A helical minibinder against a DUF4440 domain protein

The starting design is a 77-residue, three-helix minibinder that rests its first two helices against loops of a DUF4440 domain-containing protein from Actinomycetes.

Target sequence: MSIDIEELLELEHRGWRSLCEGRGGEFYGATTTPEAVMVQADGTVLDHQAVVASLGRARPWTGYEISDARLVPLGEDHVALLYTGRAHREDEPPFEALMCSVWTRAGGPWRLALHQQTVPTGGTAGPGPEGTGSDVQARD

Starting design: SMERVYRRQVAIIRGLIDRGAPSAYVVYSMNVYFDWFVKKLAERGVPEGEQRRLIALFRGDLARLRRRLDARDRARQ

Computed backbone of the complex, before any changes:
């Protein structure tokens, strides 16, 4: 009946832990709806089959953080979970994005129907190319 | 080693270009990766001469990646 943010956060955490353990393809294969779509920060749009394949090959994250979580209700059996996600790998800059995960229980258990990542406008990125000296275009 | 680190980052950015990532995201990633790398060299106490050498190498590779990106963008038109 009511939607509990802690239940959805636990599902989101299980997903992130699966990505840290190299089991993302298995987890999201079982947890996404057949019509699910993921829109990644790099502009890649993946359907269910592509999500499973891509996350099955992904290098594991070494750690992650979920912050500023809130719900946007979409009805009795559907909800958007919004949060700031951060993740890092050894020897890479940390990744940060505003995350939207749309969860549904219309088919019984909670499943992920949509996930979208948006690079925050005030995130970890510095200024454009001038912030690193000459811009990249000026270097040719 | 920090040489392996920057080579990894170059490969990641090349992958973004080759799989069709938006040009603005590729340029953004170049800036984020470069800034992070410069900070990491200082944090790890890399000698200044070696820092200058690695920064110059990474800048060169980023310039080549930018030309690759521009060529991709021309081909898409």
């Amino acid at each position: 009946m009511s939607i509990d943010i802690e239940e959805l956060l636990e599902l989101e955490h299980r997903g992130w832990r699966s990505l840290c353990e190299g089991r993302g393809g298995e987890f999201y294969g079982a947890t996404t709806t057949p019509e699910a779509v993921m829109v990644q920060a790099d502009g890649t749009v993946l359907d269910h089959q592509a999500v499973v394949a891509s996350l099955g090959r992904a290098r594991p994250w070494t750690g992650y953080e979920i912050s500023d979580a809130r719900l946007v209700p979409l009805g009795e059996d559907h909800v958007a979970l919004l949060y700031t996600g951060r993740a890092h790998r050894e020897d890479e800059p940390p990744f940060e994005a505003l995350m939207c995960s749309v969860w549904t229980r219309a088919g019984g258990p909670w499943r992920l129907a949509l996930h979208q990542q948006t690079v925050p406008t005030g995130g970890t990125a510095g200024p454009g190319p001038e912030g690193t000296g000459s811009d990249v275009q000026a270097r040719d | 080693s920090m040489e392996r680190v920057y080579r990894r980052q170059v490969a990641i950015i090349r992958g973004l270009i080759d799989r069709g990532a938006p040009s603005a995201y590729v340029v953004y990633s170049m800036n984020v990766y470069f800034d992070w790398f410069v900070k990491k060299l200082a944090e790890r106490g890399v000698p200044e001469g070696e820092q200058r050498r690695l920064i110059a190498l990474f800048r060169g590779d980023l310039a080549r990646l930018r030309r690759r990106l521009d060529a991709r963008d021309r081909a898409r038109q």

All structures here are modeled, and every effect on binding is a prediction drawn from them, not a measurement.

At one target loop, binder Trp36 lies across Asp91, Glu92 and Pro93, flanked by binder Val5, Ile12, Val32 and Tyr33, while binder Arg44 forms a salt bridge with Asp91. Elsewhere, binder Tyr25 covers target Ala41, Asp42 and Val119, Tyr28 also meets Val119, and binder Arg19 pairs with Asp42. Each mutant is built on and compared with the baseline, the best design so far.

Together, Y25L, Y33F and R67D are likely to be very detrimental to binding. On binder helix 2, Tyr25 gives up the ring that spans target Ala41, Asp42 and Val119, and Tyr33, against target Pro93, loses its hydroxyl. Binder Arg67 has no lasting contact to lose. The missing ring is a plausible cause, but the mutant cannot be placed reliably.

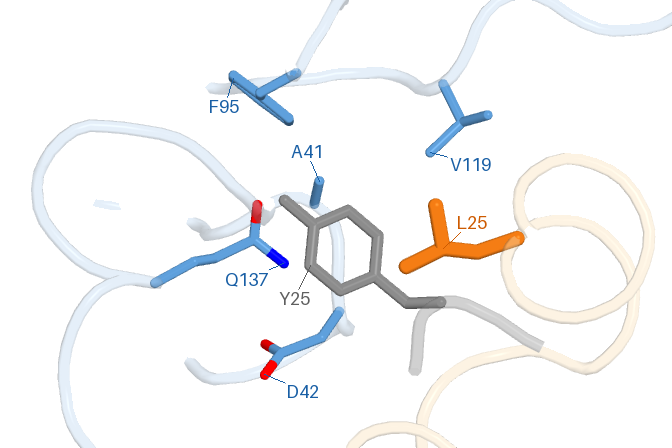
Y25L near target Ala41, Asp42 and Val119, with the old side chain gray, the new one orange and target residues blue. Only one of the repeated predictions is pictured each time, with dashes for its possible hydrogen bonds; the discussion ignores those that don't recur across predictions.

The predicted affinity conferred by P22K, V32Y and Y33I roughly equals that of the baseline. Lys22, in a binder loop, makes a backbone-to-backbone hydrogen bond with target Asp42. Tyr32 bonds to the backbone of target Pro94, and Ile33 stays on Pro93. The binder shifts and its Leu16 leaves Asp42, so gains and losses may cancel. The edits are not kept.

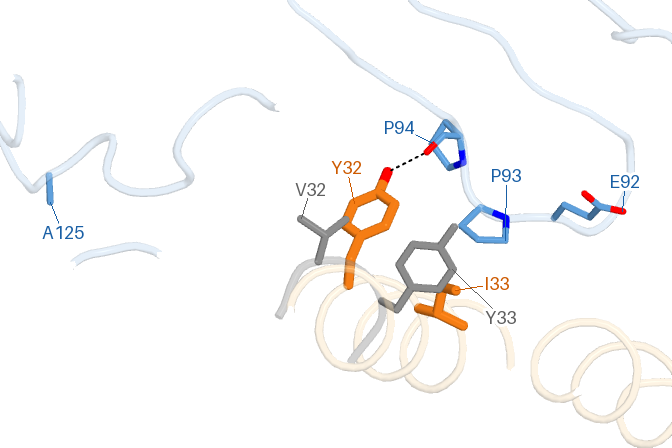
V32Y and Y33I beside target Glu92, Pro93 and Pro94.

The Q9R, R19E and V32S edits are predicted to compromise affinity. R19E turns the salt-bridge partner of target Asp42 into a like charge, V32S puts a small polar group where valine meets target Pro93, and Q9R replaces a glutamine that only grazes that loop. Repulsion and lost packing are reasonable suspects, though no dependable pose emerges.

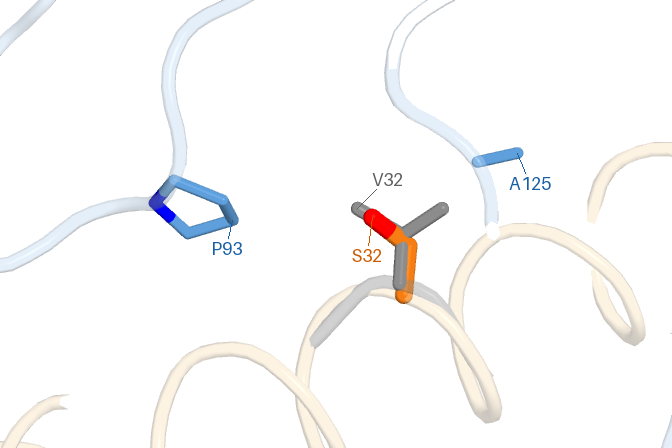
V32S, laid onto the baseline pose, near target Pro93 and Ala125.

Under Y25N, R44H and R67K, the interface is expected to become much weaker. Asparagine lacks the broad face that binder Tyr25 presents to target Ala41, Asp42 and Val119. Histidine, shorter and mostly neutral, is a poor stand-in for Arg44 opposite target Asp91. Both patches probably suffer, and the model finds no settled binding position.

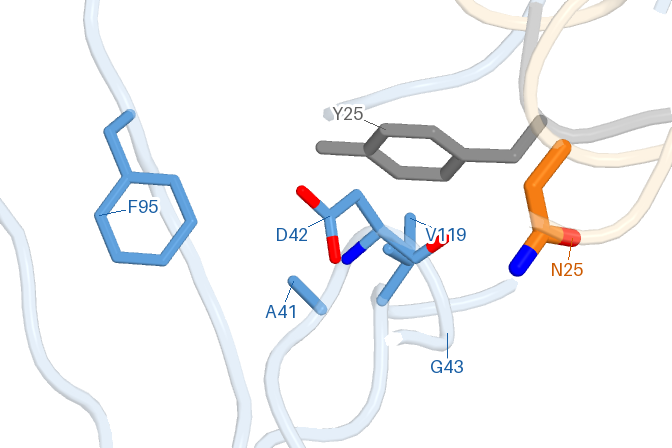
Y25N near target Ala41, Asp42 and Val119.

N31G is likely neutral for binding. Binder Asn31, on helix 2, has no persistent partner, and in a shifted pose the glycine only brushes target Gly126 and Pro127. This side chain appears dispensable, and the starting design remains the baseline.

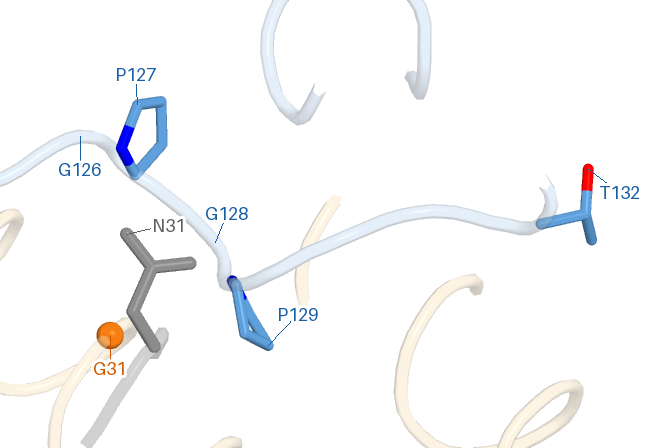
N31G beside target Gly126, Pro127 and Gly128.

The computed affinity with V27I, D35A and R59P trails that of the baseline. None of these binder positions engages the target firmly, before or after. The pose moves, and binder Gln9 takes over from Val32 against target Pro93. Proline may disturb helix 3, but the contacts do not explain the loss.

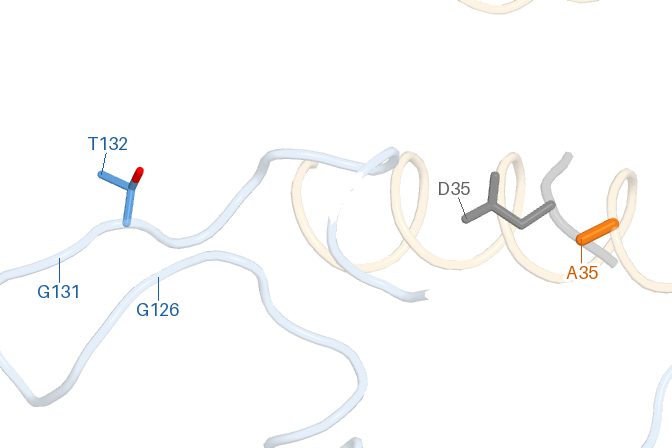
D35A with target Gly126, Gly131 and Thr132.

The Y28R, M30I and G60R edits boost predicted affinity. Where Tyr28 on binder helix 2 rests only on target Val119, Arg28 in the shifted pose also lies along Thr124 and Ala125 and hydrogen-bonds to the backbone of Gly123. Arginine plausibly suits this stretch, with a long stem for packing and a tip that can reach exposed carbonyls. Binder positions 30 and 60 stay out of steady contact, though they may contribute indirectly. All three edits enter the baseline.

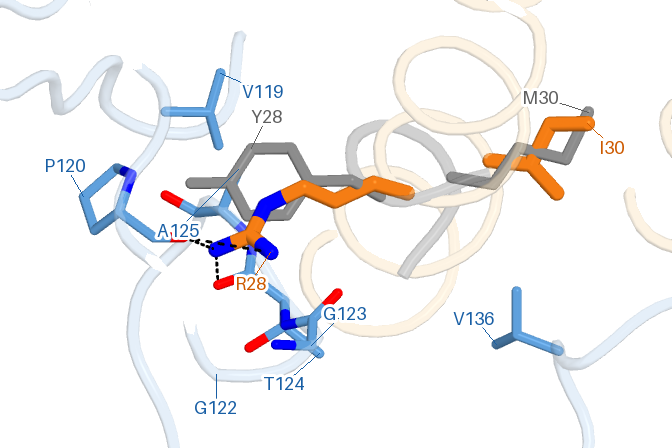
Y28R and M30I with target Val119, Gly123, Thr124 and Ala125.

With R19L, N31K and F34L, the modeled interface becomes far weaker. Leucine cannot keep the salt bridge from binder Arg19 to target Asp42. Binder Asn31 and Phe34 make no regular contact, although shrinking Phe34 could loosen the binder's own fold. Without a trustworthy pose, the cause stays open.

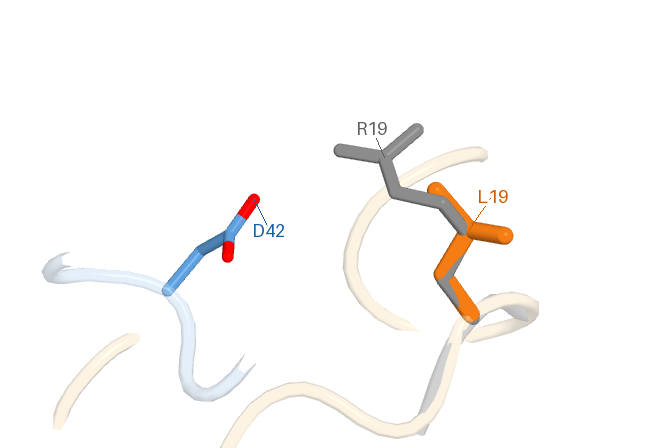
R19L, superimposed on the baseline pose, beside target Asp42.

A11G, A21I and V32L are likely beneficial for binding. In the binder's first loop, Ile21 packs against target Asp42, which alanine hardly reaches. Yet Leu32 only skims target Pro93, where valine lies against Pro93, Thr124 and Ala125, and position 11 remains off the interface. As the binder shifts, its Leu16 and Arg19 lose their hold on Asp42, and Tyr25 leaves Val119. The larger residue at 21 may help, but the contacts account poorly for the gain. This mutant becomes the baseline.

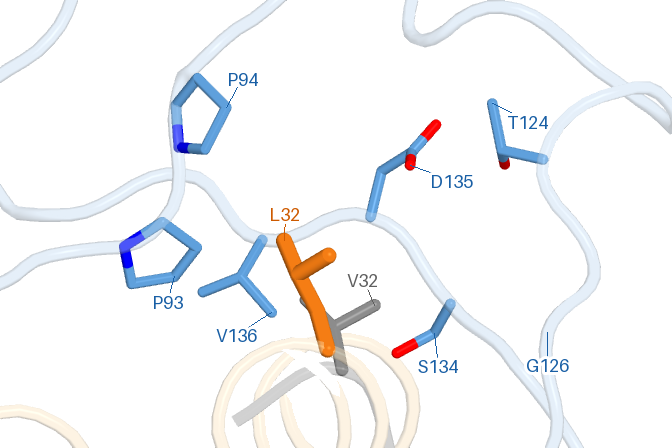
V32L near target Pro93, Pro94 and Thr124.

The affinity predicted for R28Y, L32A and W36Y falls short of the baseline's. Although the pose changes, binder Tyr28 still meets target Val119, Ala32 sits on Pro93, and Tyr36 covers Asp91 through Pro93 as tryptophan does. The contacts thus offer no clear cause; the smaller ring at 36 or the lost charge at 28 may matter.

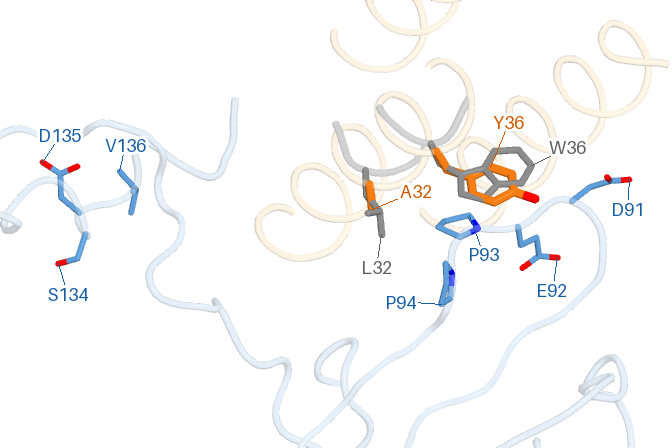
W36Y and L32A beside target Asp91, Glu92 and Pro93.

The R28Y, L32V and R59Q edits are expected to reduce affinity. Binder Tyr28 trades packing against target Val119 for a hydrogen bond to the Ala125 backbone, and Val32 settles against Pro93, Gly126 and Pro127. Binder position 59 stays clear of the target. The new contacts do not explain the decline, but it fits the reversal of two edits from earlier gains.

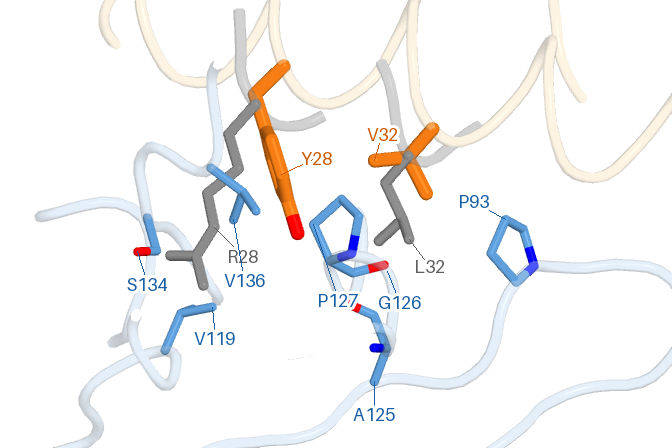
R28Y and L32V with target Pro93, Val119, Ala125 and Pro127.

Under Q9H, the interface is predicted to become stronger. On binder helix 1, histidine keeps the hydrogen bond that glutamine makes to the backbone of target Asp91, and the pose adjusts so that neighboring Arg8 bonds to that backbone too. The gain belongs to this lone edit, perhaps because the less flexible side chain seats the helix better against the loop. His9 joins the baseline.

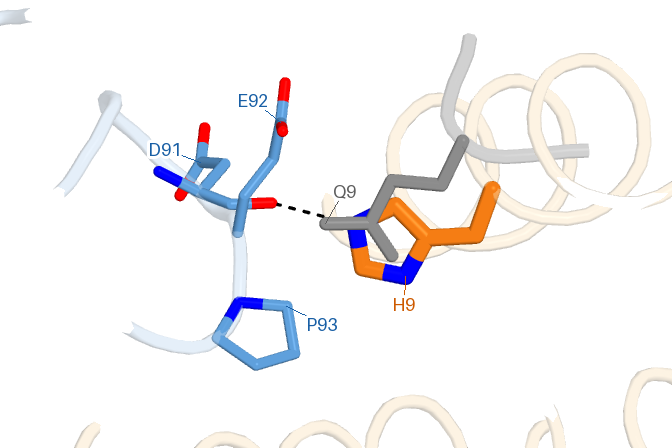
Q9H beside target Asp91, Glu92 and Pro93.

I12T, L16G and I21A are likely detrimental to binding. Binder Thr12 exchanges a light touch on target Arg59 and Glu92 for packing against Pro127, Gly16 loses a faint contact with Thr132, and Ala21 stays on Asp42. The binder moves, restoring the contacts of Arg19 with Asp42 and Tyr25 with Val119, but its Arg8 loses a salt bridge to Glu92 and its Leu32 leaves Pro127. That trade seems unfavorable, and glycine may also destabilize helix 1.

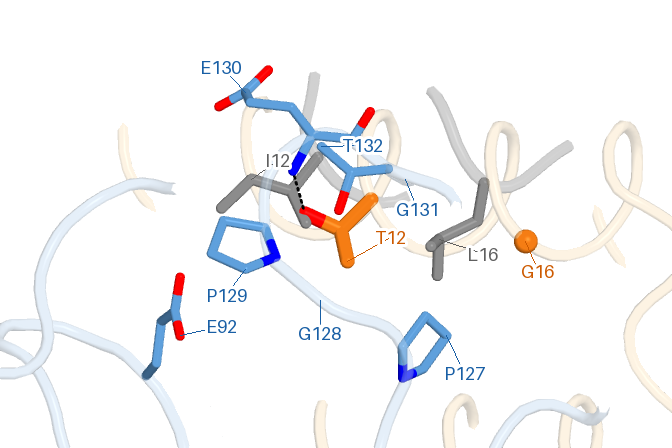
I12T and L16G with target Glu92, Pro127 and Thr132.

The modeled affinity conferred by I12E, R28Y and W36F trails that of the baseline. Binder Glu12 gains a salt bridge with target Arg59 but sits near the like charge of Glu92. Tyr28 keeps target Val119 without the hydrogen bond that Arg28 now makes to the Ala125 backbone, while Phe36 still covers Asp91 through Pro93 and adds Pro94. Binder Leu32 slips off Pro127. Repulsion and the lost contacts may outweigh the additions.

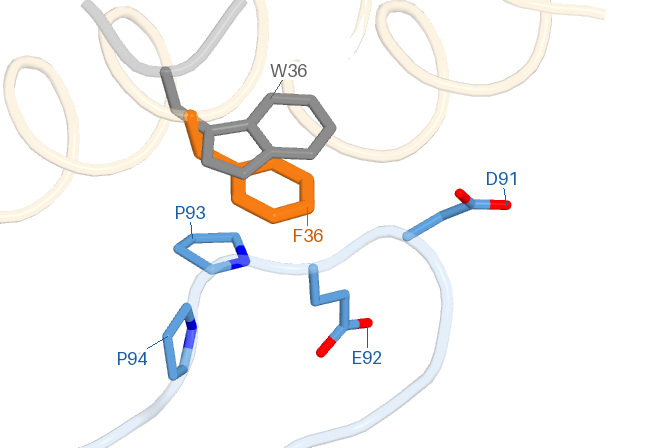
W36F against target Asp91, Glu92, Pro93 and Pro94.

The R28E, L32F and Y33F edits severely compromise predicted affinity. Glutamate cannot donate the hydrogen bond that binder Arg28 gives target Ala125. Phe32 may crowd the spot where leucine now fits against target Thr124, Gly126 and Pro127, and position 33 loses its hydroxyl near Pro93 and Pro127. These remain inferences, since the mutant has no well-defined pose.

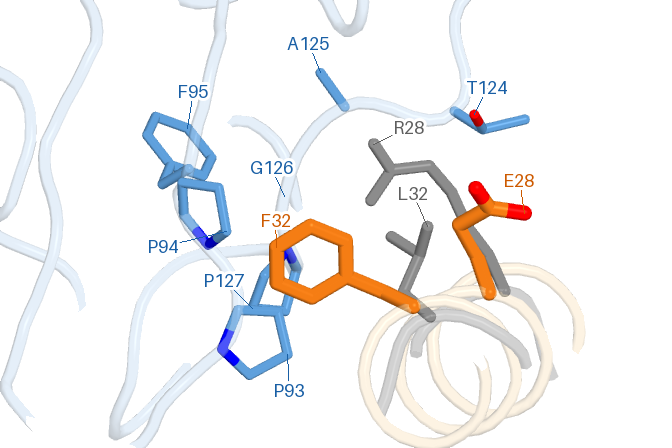
L32F and R28E, laid onto the baseline pose, with target Pro93, Thr124, Ala125 and Pro127.

With V5K, R19N and Y25I, the interface is expected to weaken greatly. Binder Val5 rests on target Asp91 in the baseline, Arg19 now only grazes Gly131, Thr132 and Ser134, and Tyr25 lies on Ala41 and Asp42. The mutant cannot be positioned with confidence, as with the other replacements of Tyr25, which suggests that a branched side chain is no substitute for the ring.

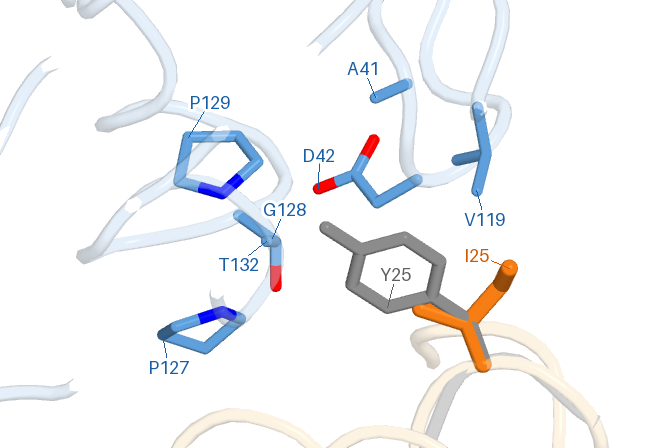
Y25I, overlaid on the baseline pose, near target Ala41, Asp42 and Val119.

R8Q, P22K and W36V are likely to be highly detrimental to binding. Binder Arg8, despite lying near target Arg59, bonds to the backbone of Glu90 and Asp91 and pairs with Glu92; glutamine lacks its charge and reach. Valine offers little of the surface that Trp36 lays on the same loop. No reliable pose results. P22K appears earlier in a neutral mutant, so suspicion falls on the other two edits.

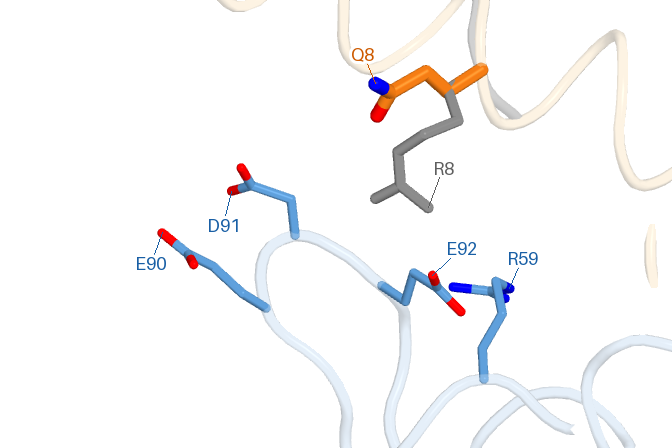
R8Q, laid onto the baseline pose, with target Arg59, Glu90, Asp91 and Glu92.

The affinity computed for L16G, I21A and R28Y is below that of the baseline. Binder Gly16 loses a slight contact with target Thr132, and Ala21 scarcely reaches Asp42. Tyr28 lies against Val119 and Ala125 but lacks arginine's backbone hydrogen bond. In the shifted pose, binder Leu32 leaves Pro127, and new packing by Tyr25, Ile30 and Asn31 apparently fails to compensate.

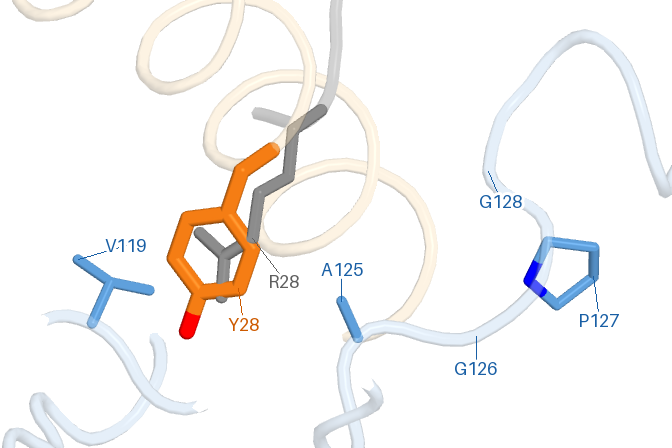
R28Y with target Val119, Ala125 and Pro127.

The best design is therefore the baseline reached with Q9H, which also carries A11G, A21I, Y28R, M30I, V32L and G60R. It is predicted to bind far better than the starting design, and its interface is modeled with confidence.

Final design: SMERVYRRHVGIIRGLIDRGIPSAYVVRSINLYFDWFVKKLAERGVPEGEQRRLIALFRRDLARLRRRLDARDRARQ

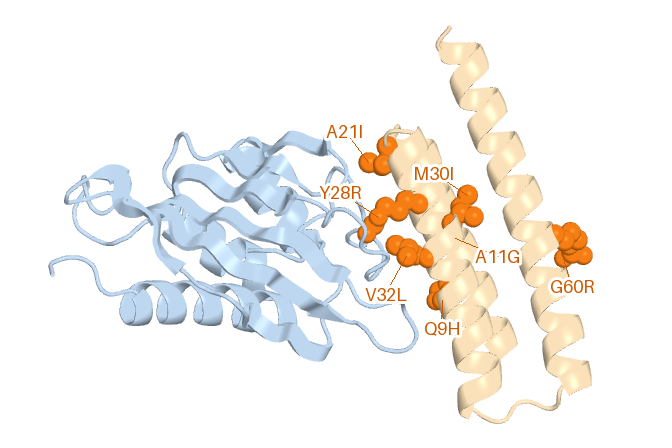
The final complex, with the target pale blue, the binder pale orange and side chains that differ from the start as orange spheres.

The predictions favor a binder that meets the target's acidic loop, Glu90 through Pro93, with positive charge, hydrogen bonds to the backbone and a broad ring. Binder Arg8 and Arg44 supply the salt bridges, Arg8 and His9 the hydrogen bonds, and Trp36 the ring, supported by Val5 and Tyr33. Against target Ala41 and Asp42, they favor an aromatic residue at binder position 25 and a sizeable aliphatic one at 21. Along target Val119 through Pro127, where contacts vary between models, they favor a long hydrogen-bond donor, arginine, at 28 and leucine at 32.

The predictions argue against replacing binder Tyr25, shrinking Trp36, exchanging Arg28 for tyrosine, or placing acids at 12, 19 or 28. Every mutant lacking Arg19 also fares worse, although its salt bridge is absent from the final model. Apart from His9, these preferences come from edits made in groups, so they are best supported where they recur, as with Tyr25, Arg28 and Trp36.